# A nanobody against a Salegentibacter DUF1059 protein

The target is a DUF1059 domain-containing protein from Salegentibacter.

Target sequence: MKVYHCRDAGFECKLEIHGDDKEEILRLAEIHALKVHGQEPSDQMREDMERLVRNEKHSPADDVKMNQ

Starting nanobody, numbered sequentially rather than by an antibody scheme: DVQLVESGGGSVQAGGSLRLSCAASGKTFSDYMYGWFRQAPGKEREGVAAGILIYDVTYYADSVKGRFTVSLDNAENTVYLQMNSLKPEDTALYYCAAVDVDRIAILRPEGYDYWGQGTQVTVSS

The predicted pose of the binder on its target:
């Protein structure tokens, strides 16, 4: 189970996208960013968003250890 | 808050087609994501198809891709599931569900707040 929070991308935005498939989440996040925030899709934006997708079943300690 | 009423279920032979309808009322139709879910006896409820009107996107479980089509009719406040090339494994109670479009849940039953009563689909070989 995975989640993307639009607020983590730096927008004042409460959108949350929950799903099992990271690619489906990212596709919707790109559509939302364009339609709502005027952000054109790019390879860099996709890479940034990929880093923001979280696993909801992972231990919080593991997430902290992988701090980037 | 949102009321959902499914219809269109029934019995059909393998290879046949059915169209399910879900009438939504009580709130603005375009403010919600809508999904179709199904549950067979002894199995967990699973996502089948879903759509979001304002983003013009649809999602499908791998087991139904190419056979099922979800559509949203804003003028009629109705969600449809066209089911073609039906198989015995599609036999289940089919539910319509809704959730606020700010809390999108792609084919995740746990993420939906409003549910219909379900309509039975039975596919015989």
């Amino acid at each position: 189970m995975k989640v993307y929070h639009c607020r983590d991308a730096g927008f004042e935005c409460k959108l949350e996208i929950h799903g099992d498939d990271k690619e489906e989440i990212l596709r919707l996040a790109e559509i939302h960013a364009l339609k709502v925030h005027g952000q054109e899709p790019s390879d860099q934006m996709r890479e940034d968003m990929e880093r923001l997708v979280r696993n909801e079943k992972h231990s919080p300690a593991d997430d902290v250890k992988m701090n980037q | 808050d949102v009321q959902l009423v499914e219809s269109g279920g029934g019995s059909v032979q393998a290879g046949g087609s059915l169209r399910l309808s879900c009438a939504a009322s009580g709130k603005t139709f375009s403010d919600y994501m809508y999904g179709w879910f199904r549950q067979a006896p002894g199995k967990e409820r699973e996502g089948v198809a879903a759509g979001i009107l304002i983003y013009d996107v649809t999602y499908y479980a791998d087991s139904v891709k190419g056979r099922f089509t979800v559509s949203l009719d804003n003028a009629e406040n109705t969600v449809y599931l066209q089911m073609n090339s039906l198989k015995p494994e599609d036999t289940a109670l089919y539910y319509c569900a809704a959730v606020d479009v700010d809390r999108i849940a792609i084919l995740r039953p746990e993420g939906y707040d409003y549910w219909g009563q379900g309509t039975q689909v039975t596919v015989s070989s």

Nothing here has been measured: every structure and every effect on binding is a model's prediction.

## The CDR3 backbone and the CDR2 side chains

The first candidate makes the edit I104→R in the binder's CDR3. As long as it is included, the binder is predicted to fall far behind the working design, for now the starting sequence. I104 hydrogen-bonds through its backbone to E16 and H18 of a target strand, while its side chain lies among the target's L15, I17 and L28. With arginine, no reliable complex emerges, probably because a long, charged side chain fits poorly in that nonpolar space.

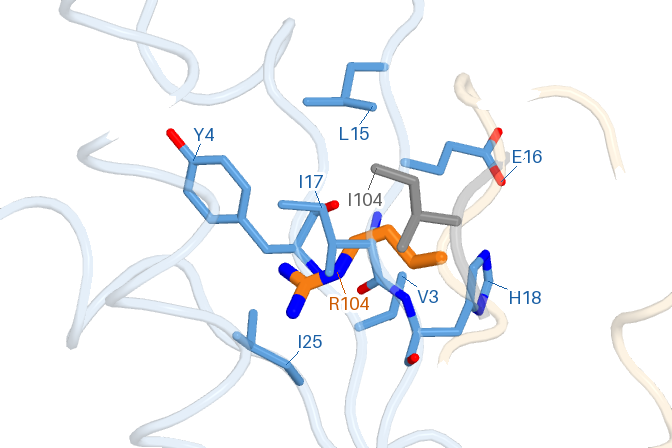
I104→R laid onto the earlier pose near target L15, E16, I17 and H18, with the old side chain gray, the new one orange and target residues blue. Each close-up shows one of several predicted models, with close polar atoms joined by dashes; the text goes by what most predictions agree on, which may be fewer bonds.

Next to the working design, the CDR2 variant Y55→I is predicted to bind much worse. The binder's Y55 rests against L28, I31 and H32 of a target helix and hydrogen-bonds to that histidine. Isoleucine is hydrophobic but has neither the ring's reach nor its hydroxyl, which may be why the model cannot settle on a binding position.

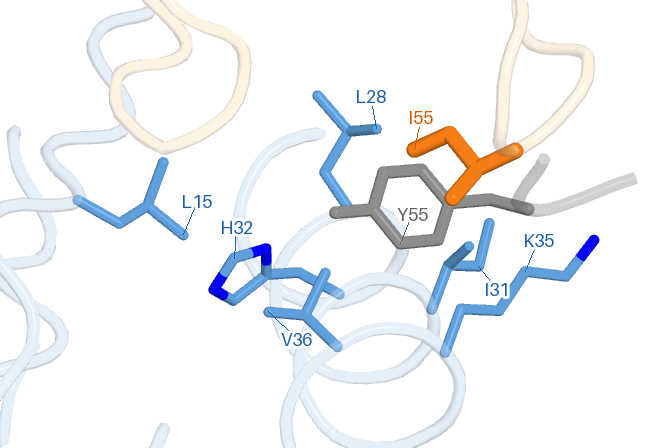
Y55→I beside target L28, I31 and H32.

As a result of I54→W/Y55→T, a great deal of predicted affinity is lost. The binder's I54 only grazes target K35, so this candidate adds bulk at a marginal contact while shortening a well-engaged neighbor. Its placement is too uncertain to interpret, and the loss cannot be divided between the edits.

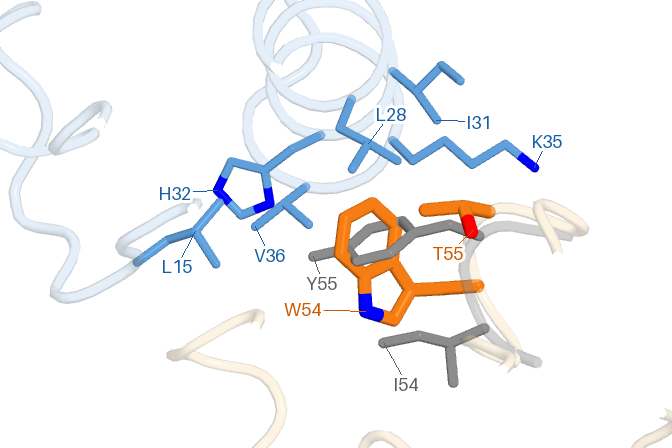
I54→W/Y55→T with target L28, I31, H32 and K35.

Against the target, Y55→F/Y59→I performs worse than the working design in the model. F55 touches target H32 and V36 but makes no hydrogen bond. The binder's Y59 leans on target E24, whereas I59 merely brushes target R27 and L28. Other contacts shift too: binder V57 meets target L28 and I31, and binder I106 replaces I104 against target L28. The interface appears to rearrange without making up for what it loses.

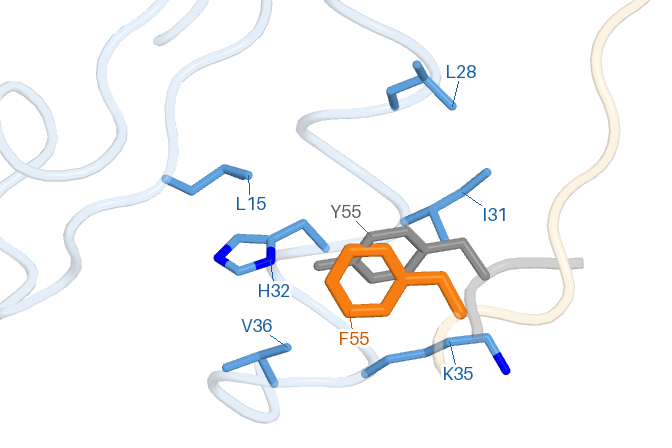
Y55→F among target L28, I31, H32 and V36.

If Y55→F is introduced alone, the predicted verdict is severe impairment. Only a hydroxyl is removed, yet the model no longer finds a dependable pose, which suggests that the hydrogen bond to target H32 helps locate CDR2. The contacts do not establish why the same edit costs less alongside Y59→I.

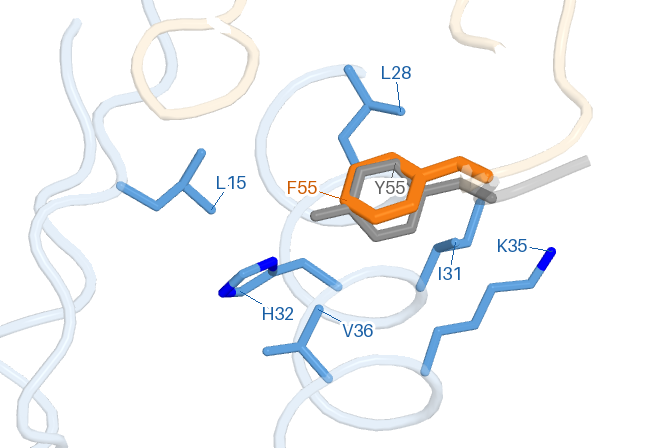
Y55→F on its own, with target L28, I31, H32 and V36.

## Along CDR3 and out to CDR1

As long as it carries I104→M/A105→K, the binder is expected to underperform the working design by a wide margin. Flexible methionine replaces the branched side chain against target L15, I17 and L28, and lysine replaces an alanine that scarcely reaches target H18. No trustworthy pose results. Either edit could disturb the backbone pairing with the target strand.

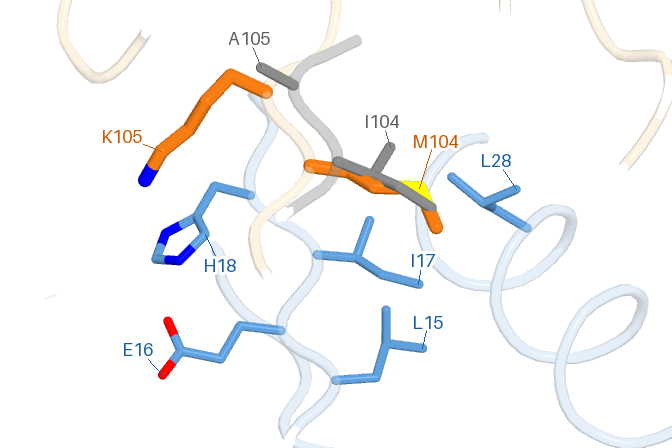
I104→M/A105→K near target L15, E16, I17, H18 and L28.

Compared with the working design, the V101→Y variant binds much worse in the model. The binder's V101 makes only glancing contact with target L15, and with tyrosine the complex is poorly defined. So light a contact does not explain the loss, though the large ring might alter the shape of CDR3 itself.

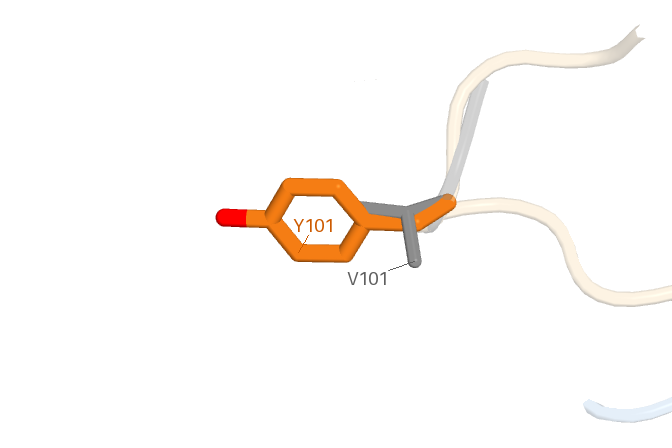
V101→Y laid onto the earlier pose, with no target residue close enough to draw.

As a result of Y32→F in the binder's CDR1, predicted affinity is neither appreciably gained nor lost. Neither ring keeps up any contact with the target, so this hydroxyl seems to have no job at the interface. Binder Y55 picks up a contact with target K35 without evident benefit, and the edit is not kept.

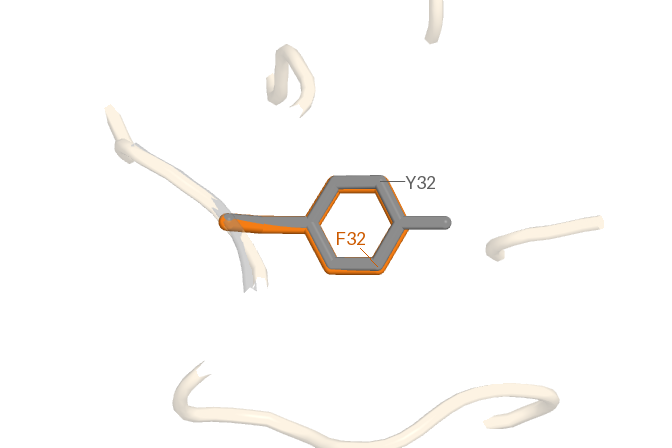
Y32→F with the old binder laid onto the new pose and no target residue near enough to show.

Against the target, I106→Q is predicted to perform worse than the working design. The binder's I106 pairs its backbone with that of target H18 and tucks its side chain against target I17, E24 and I25. Glutamine still hydrogen-bonds to the H18 backbone but gives up the packing, suggesting that a polar amide is a poor match for this surface.

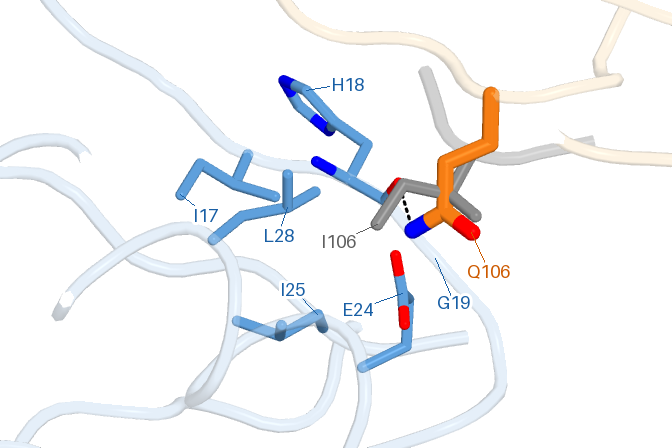
I106→Q with target I17, H18, E24 and I25.

If A105→H is introduced, the computed verdict is a large improvement. Where alanine's methyl hardly reaches target H18, the binder's new histidine lies against it. Side chains alternate sides along a strand, so position 105 should point away from the nonpolar surface used by its neighbors, and a ring there plausibly covers more of the target's histidine. This candidate becomes the working design.

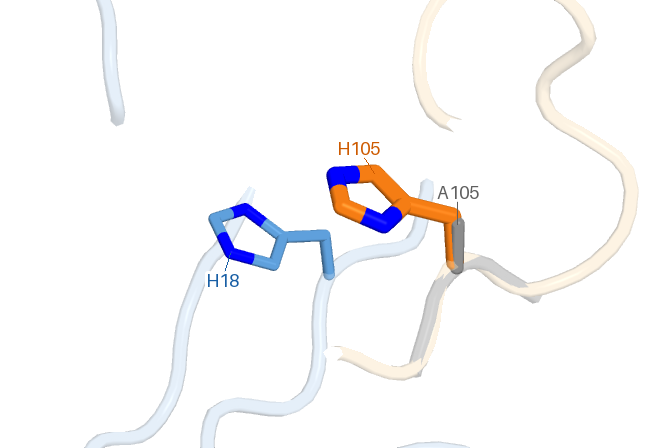
A105→H beside target H18.

## The target's strand and its neighboring helix

As long as I106→R/R108→K is included, the binder is predicted to trail the new working design badly. R106 keeps a contact with target E24 and forms a salt bridge to it, while K108 stays against target M1 and forms another with target D20. However, the backbone hydrogen bond from position 106 to target H18 disappears. Exposed salt bridges often return little because water competes for the charges, and these may not repay the weakened strand pairing.

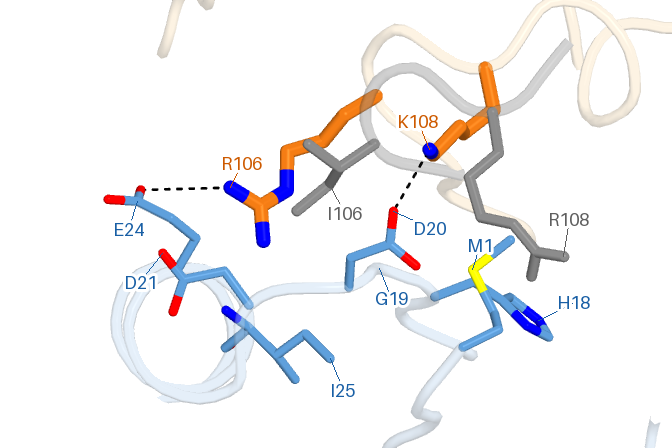
I106→R/R108→K with target M1, H18, D20 and E24.

Next to the working design, I104→R, now tried with H105 present, is again predicted to bind far worse. Isoleucine still sits among target L15, I17 and L28, and arginine again leaves the model without a credible complex. The improved neighbor apparently cannot compensate for a bulky charge here.

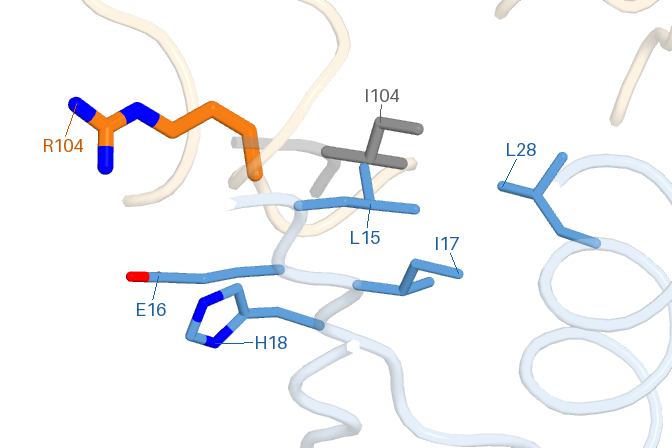
I104→R laid onto the earlier pose, with target L15, E16, I17, H18 and L28.

As a result of I52→P/Y55→Q, modelled affinity drops sharply. Proline loses the faint contact of binder I52 with target L28. Glutamine lies against target K35, abandoning tyrosine's place on the helix and its bond to target H32. Binder L53 and Y59 now meet target L28, binder I104 leaves it, and binder I54 reaches target H32. Glutamine does not reproduce tyrosine's hydrogen bond here, although proline's constrained backbone may share the blame.

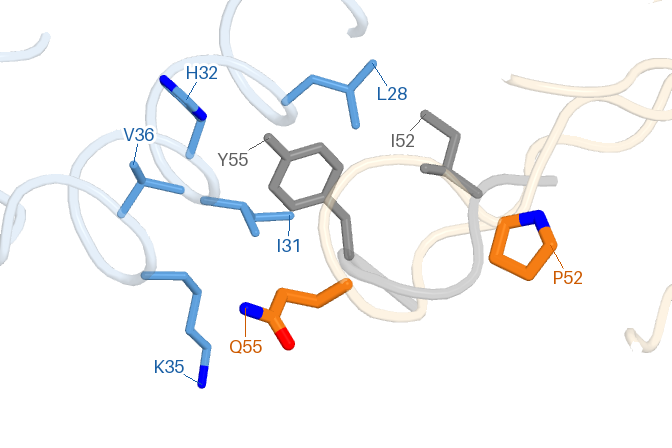
I52→P/Y55→Q near target L28, I31, H32 and K35.

Against the target, D102→Y/R108→K performs better than the working design in the prediction. Y102 preserves aspartate's contact with target K14 and its backbone bond to target E16, and extends onto target L15. K108 retains arginine's contact with target M1 and adds packing and a salt bridge with target D20. Either edit could supply the gain, and both are carried forward. Since R108→K also accompanies I106→R in an earlier candidate, arginine at 106 looks the likelier cause of that loss.

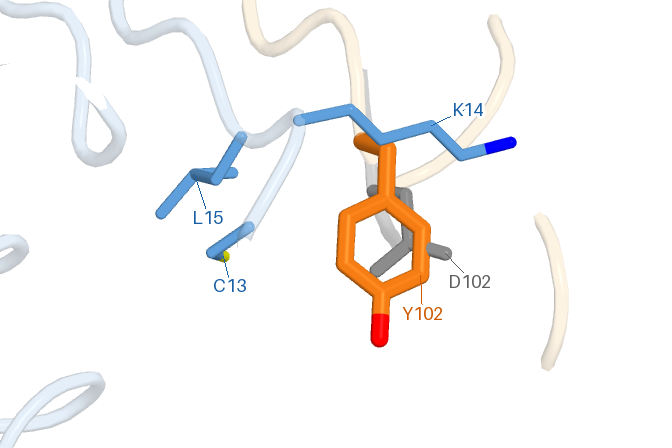
D102→Y beside target C13, K14 and L15.

## The surface around target L28 and H32

If I104→L is introduced, the predicted verdict is impairment. Leucine reaches the same target residues, L15, I17 and L28, and keeps the backbone bonds to target E16 and H18. Binder I106 even gains a contact with target I25. The contacts do not explain this result, though the different branching may fit less comfortably.

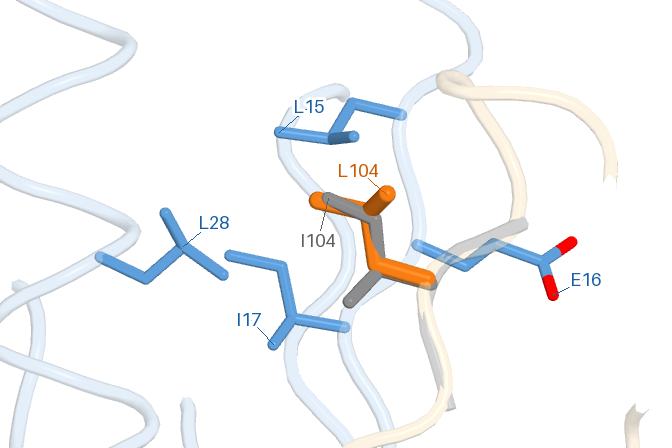
I104→L with target L15, E16, I17 and L28.

As long as Y55→F is included in the updated binder, it is expected to fall far short of the working design. This time there is a pose to read. Phenylalanine keeps tyrosine's contacts with target L28, I31 and H32 and adds target V36, but the hydrogen bond to H32 is gone. With the packing preserved, this is the clearest sign that the hydroxyl itself matters.

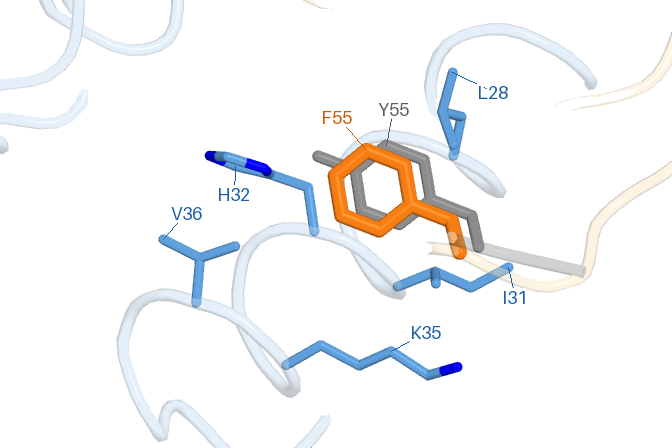
Y55→F against target L28, I31, H32 and V36.

Beside the working design, the Y55→I/Y102→F variant is modelled as binding much worse. F102 reproduces the contacts of Y102, but I55 trades tyrosine's helix contacts for packing and a backbone hydrogen bond with target K35. Binder V57 gains target I31, while binder K108 loses its packing with target M1 and D20. Position 55 is the likelier cause, given how Y55→I fares alone.

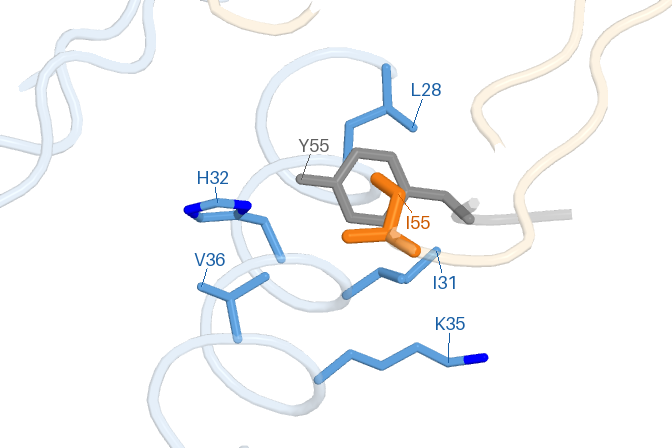
Y55→I with target L28, I31, H32 and K35.

As a result of I104→A/K108→I, predicted affinity is gained. A104 gives up the side-chain contacts with target L15, I17 and L28 but holds the backbone bonds to target E16 and H18. I108 surrenders the salt bridge to target D20 and lies across target M1, H18 and G19. Elsewhere, binder T58 forms a backbone hydrogen bond to target R27, binder Y59 rests against that arginine, and binder I106 reaches target I25. A smaller residue at 104 may let the binder settle differently, or I108 may outweigh a cost of alanine. Neither edit is tested alone, and both enter the working design.

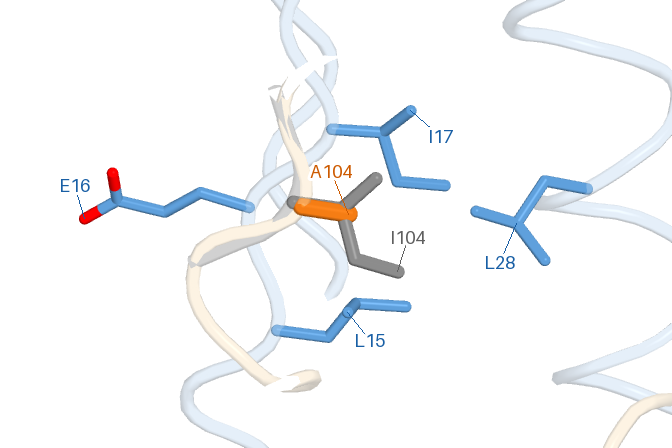
I104→A near target L15, E16, I17 and L28.

Against the target, V57→E/A104→Y is computed to perform far worse than the working design. E57 keeps valine's contact with target I31 and adds a salt bridge to target R27. Y104 retains the backbone bonds and restores contact with target L15, I17 and L28. Meanwhile binder Y102 loses target L15, and binder Y55 gains target K35. These contacts hardly account for so large a loss. Crowding at 104 and a charge beside a nonpolar residue at 57 are both possible causes, and neither edit is kept.

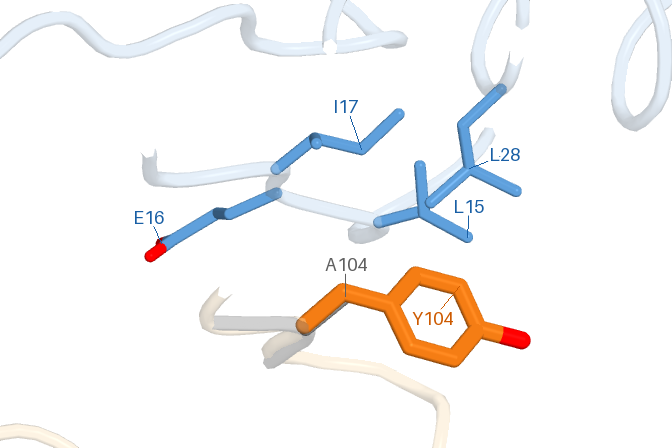
A104→Y among target L15, E16, I17 and L28.

## The whole interface

The best design carries D102→Y/I104→A/A105→H/R108→I relative to the start. It is predicted to bind far better than the starting nanobody, and its interface is modelled with confidence.

Final sequence: DVQLVESGGGSVQAGGSLRLSCAASGKTFSDYMYGWFRQAPGKEREGVAAGILIYDVTYYADSVKGRFTVSLDNAENTVYLQMNSLKPEDTALYYCAAVDVYRAHILIPEGYDYWGQGTQVTVSS

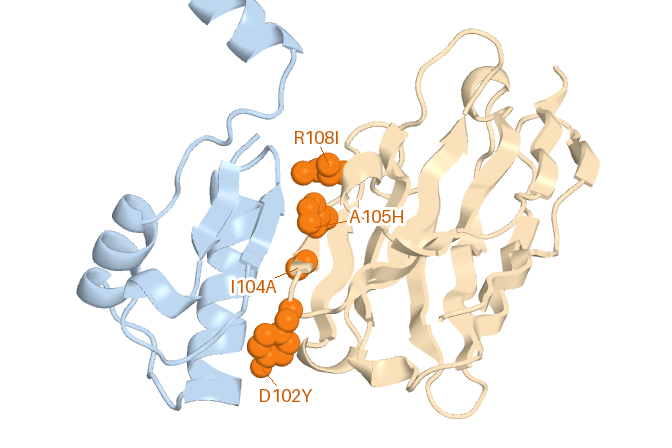
The whole final complex, with the target pale blue, the binder pale orange and the side chains that differ from the start as orange spheres.

The predictions favor a binder whose CDR3 runs along the target strand, with the backbones of positions 102, 104 and 106 bonded to target E16 and H18. Histidine at binder position 105, against target H18, is the one gain traced to a single edit. Position 106 does best with nonpolar isoleucine against target I17, E24 and I25. Tyrosine at 102, finally touching target L15 and H32, alanine at 104 and isoleucine at 108 are also favored, though each is supported only as part of a paired edit.

On the target helix, the predictions favor tyrosine at binder position 55, with its ring against target L28, I31 and H32 and its hydroxyl available to that histidine. Every candidate that replaces it does worse. Binder I52 and V57 add nonpolar contacts with target L28 and I31, while binder T58 and Y59 engage the stretch bearing target E24 and R27.

The predictions disfavor charge or extra bulk at binder position 104, long polar or charged side chains at 106, and a large ring at 101. They also caution against trusting a new salt bridge or extra packing by itself: the candidates predicted to improve all preserve both the backbone pairing along the strand and the tyrosine on the helix.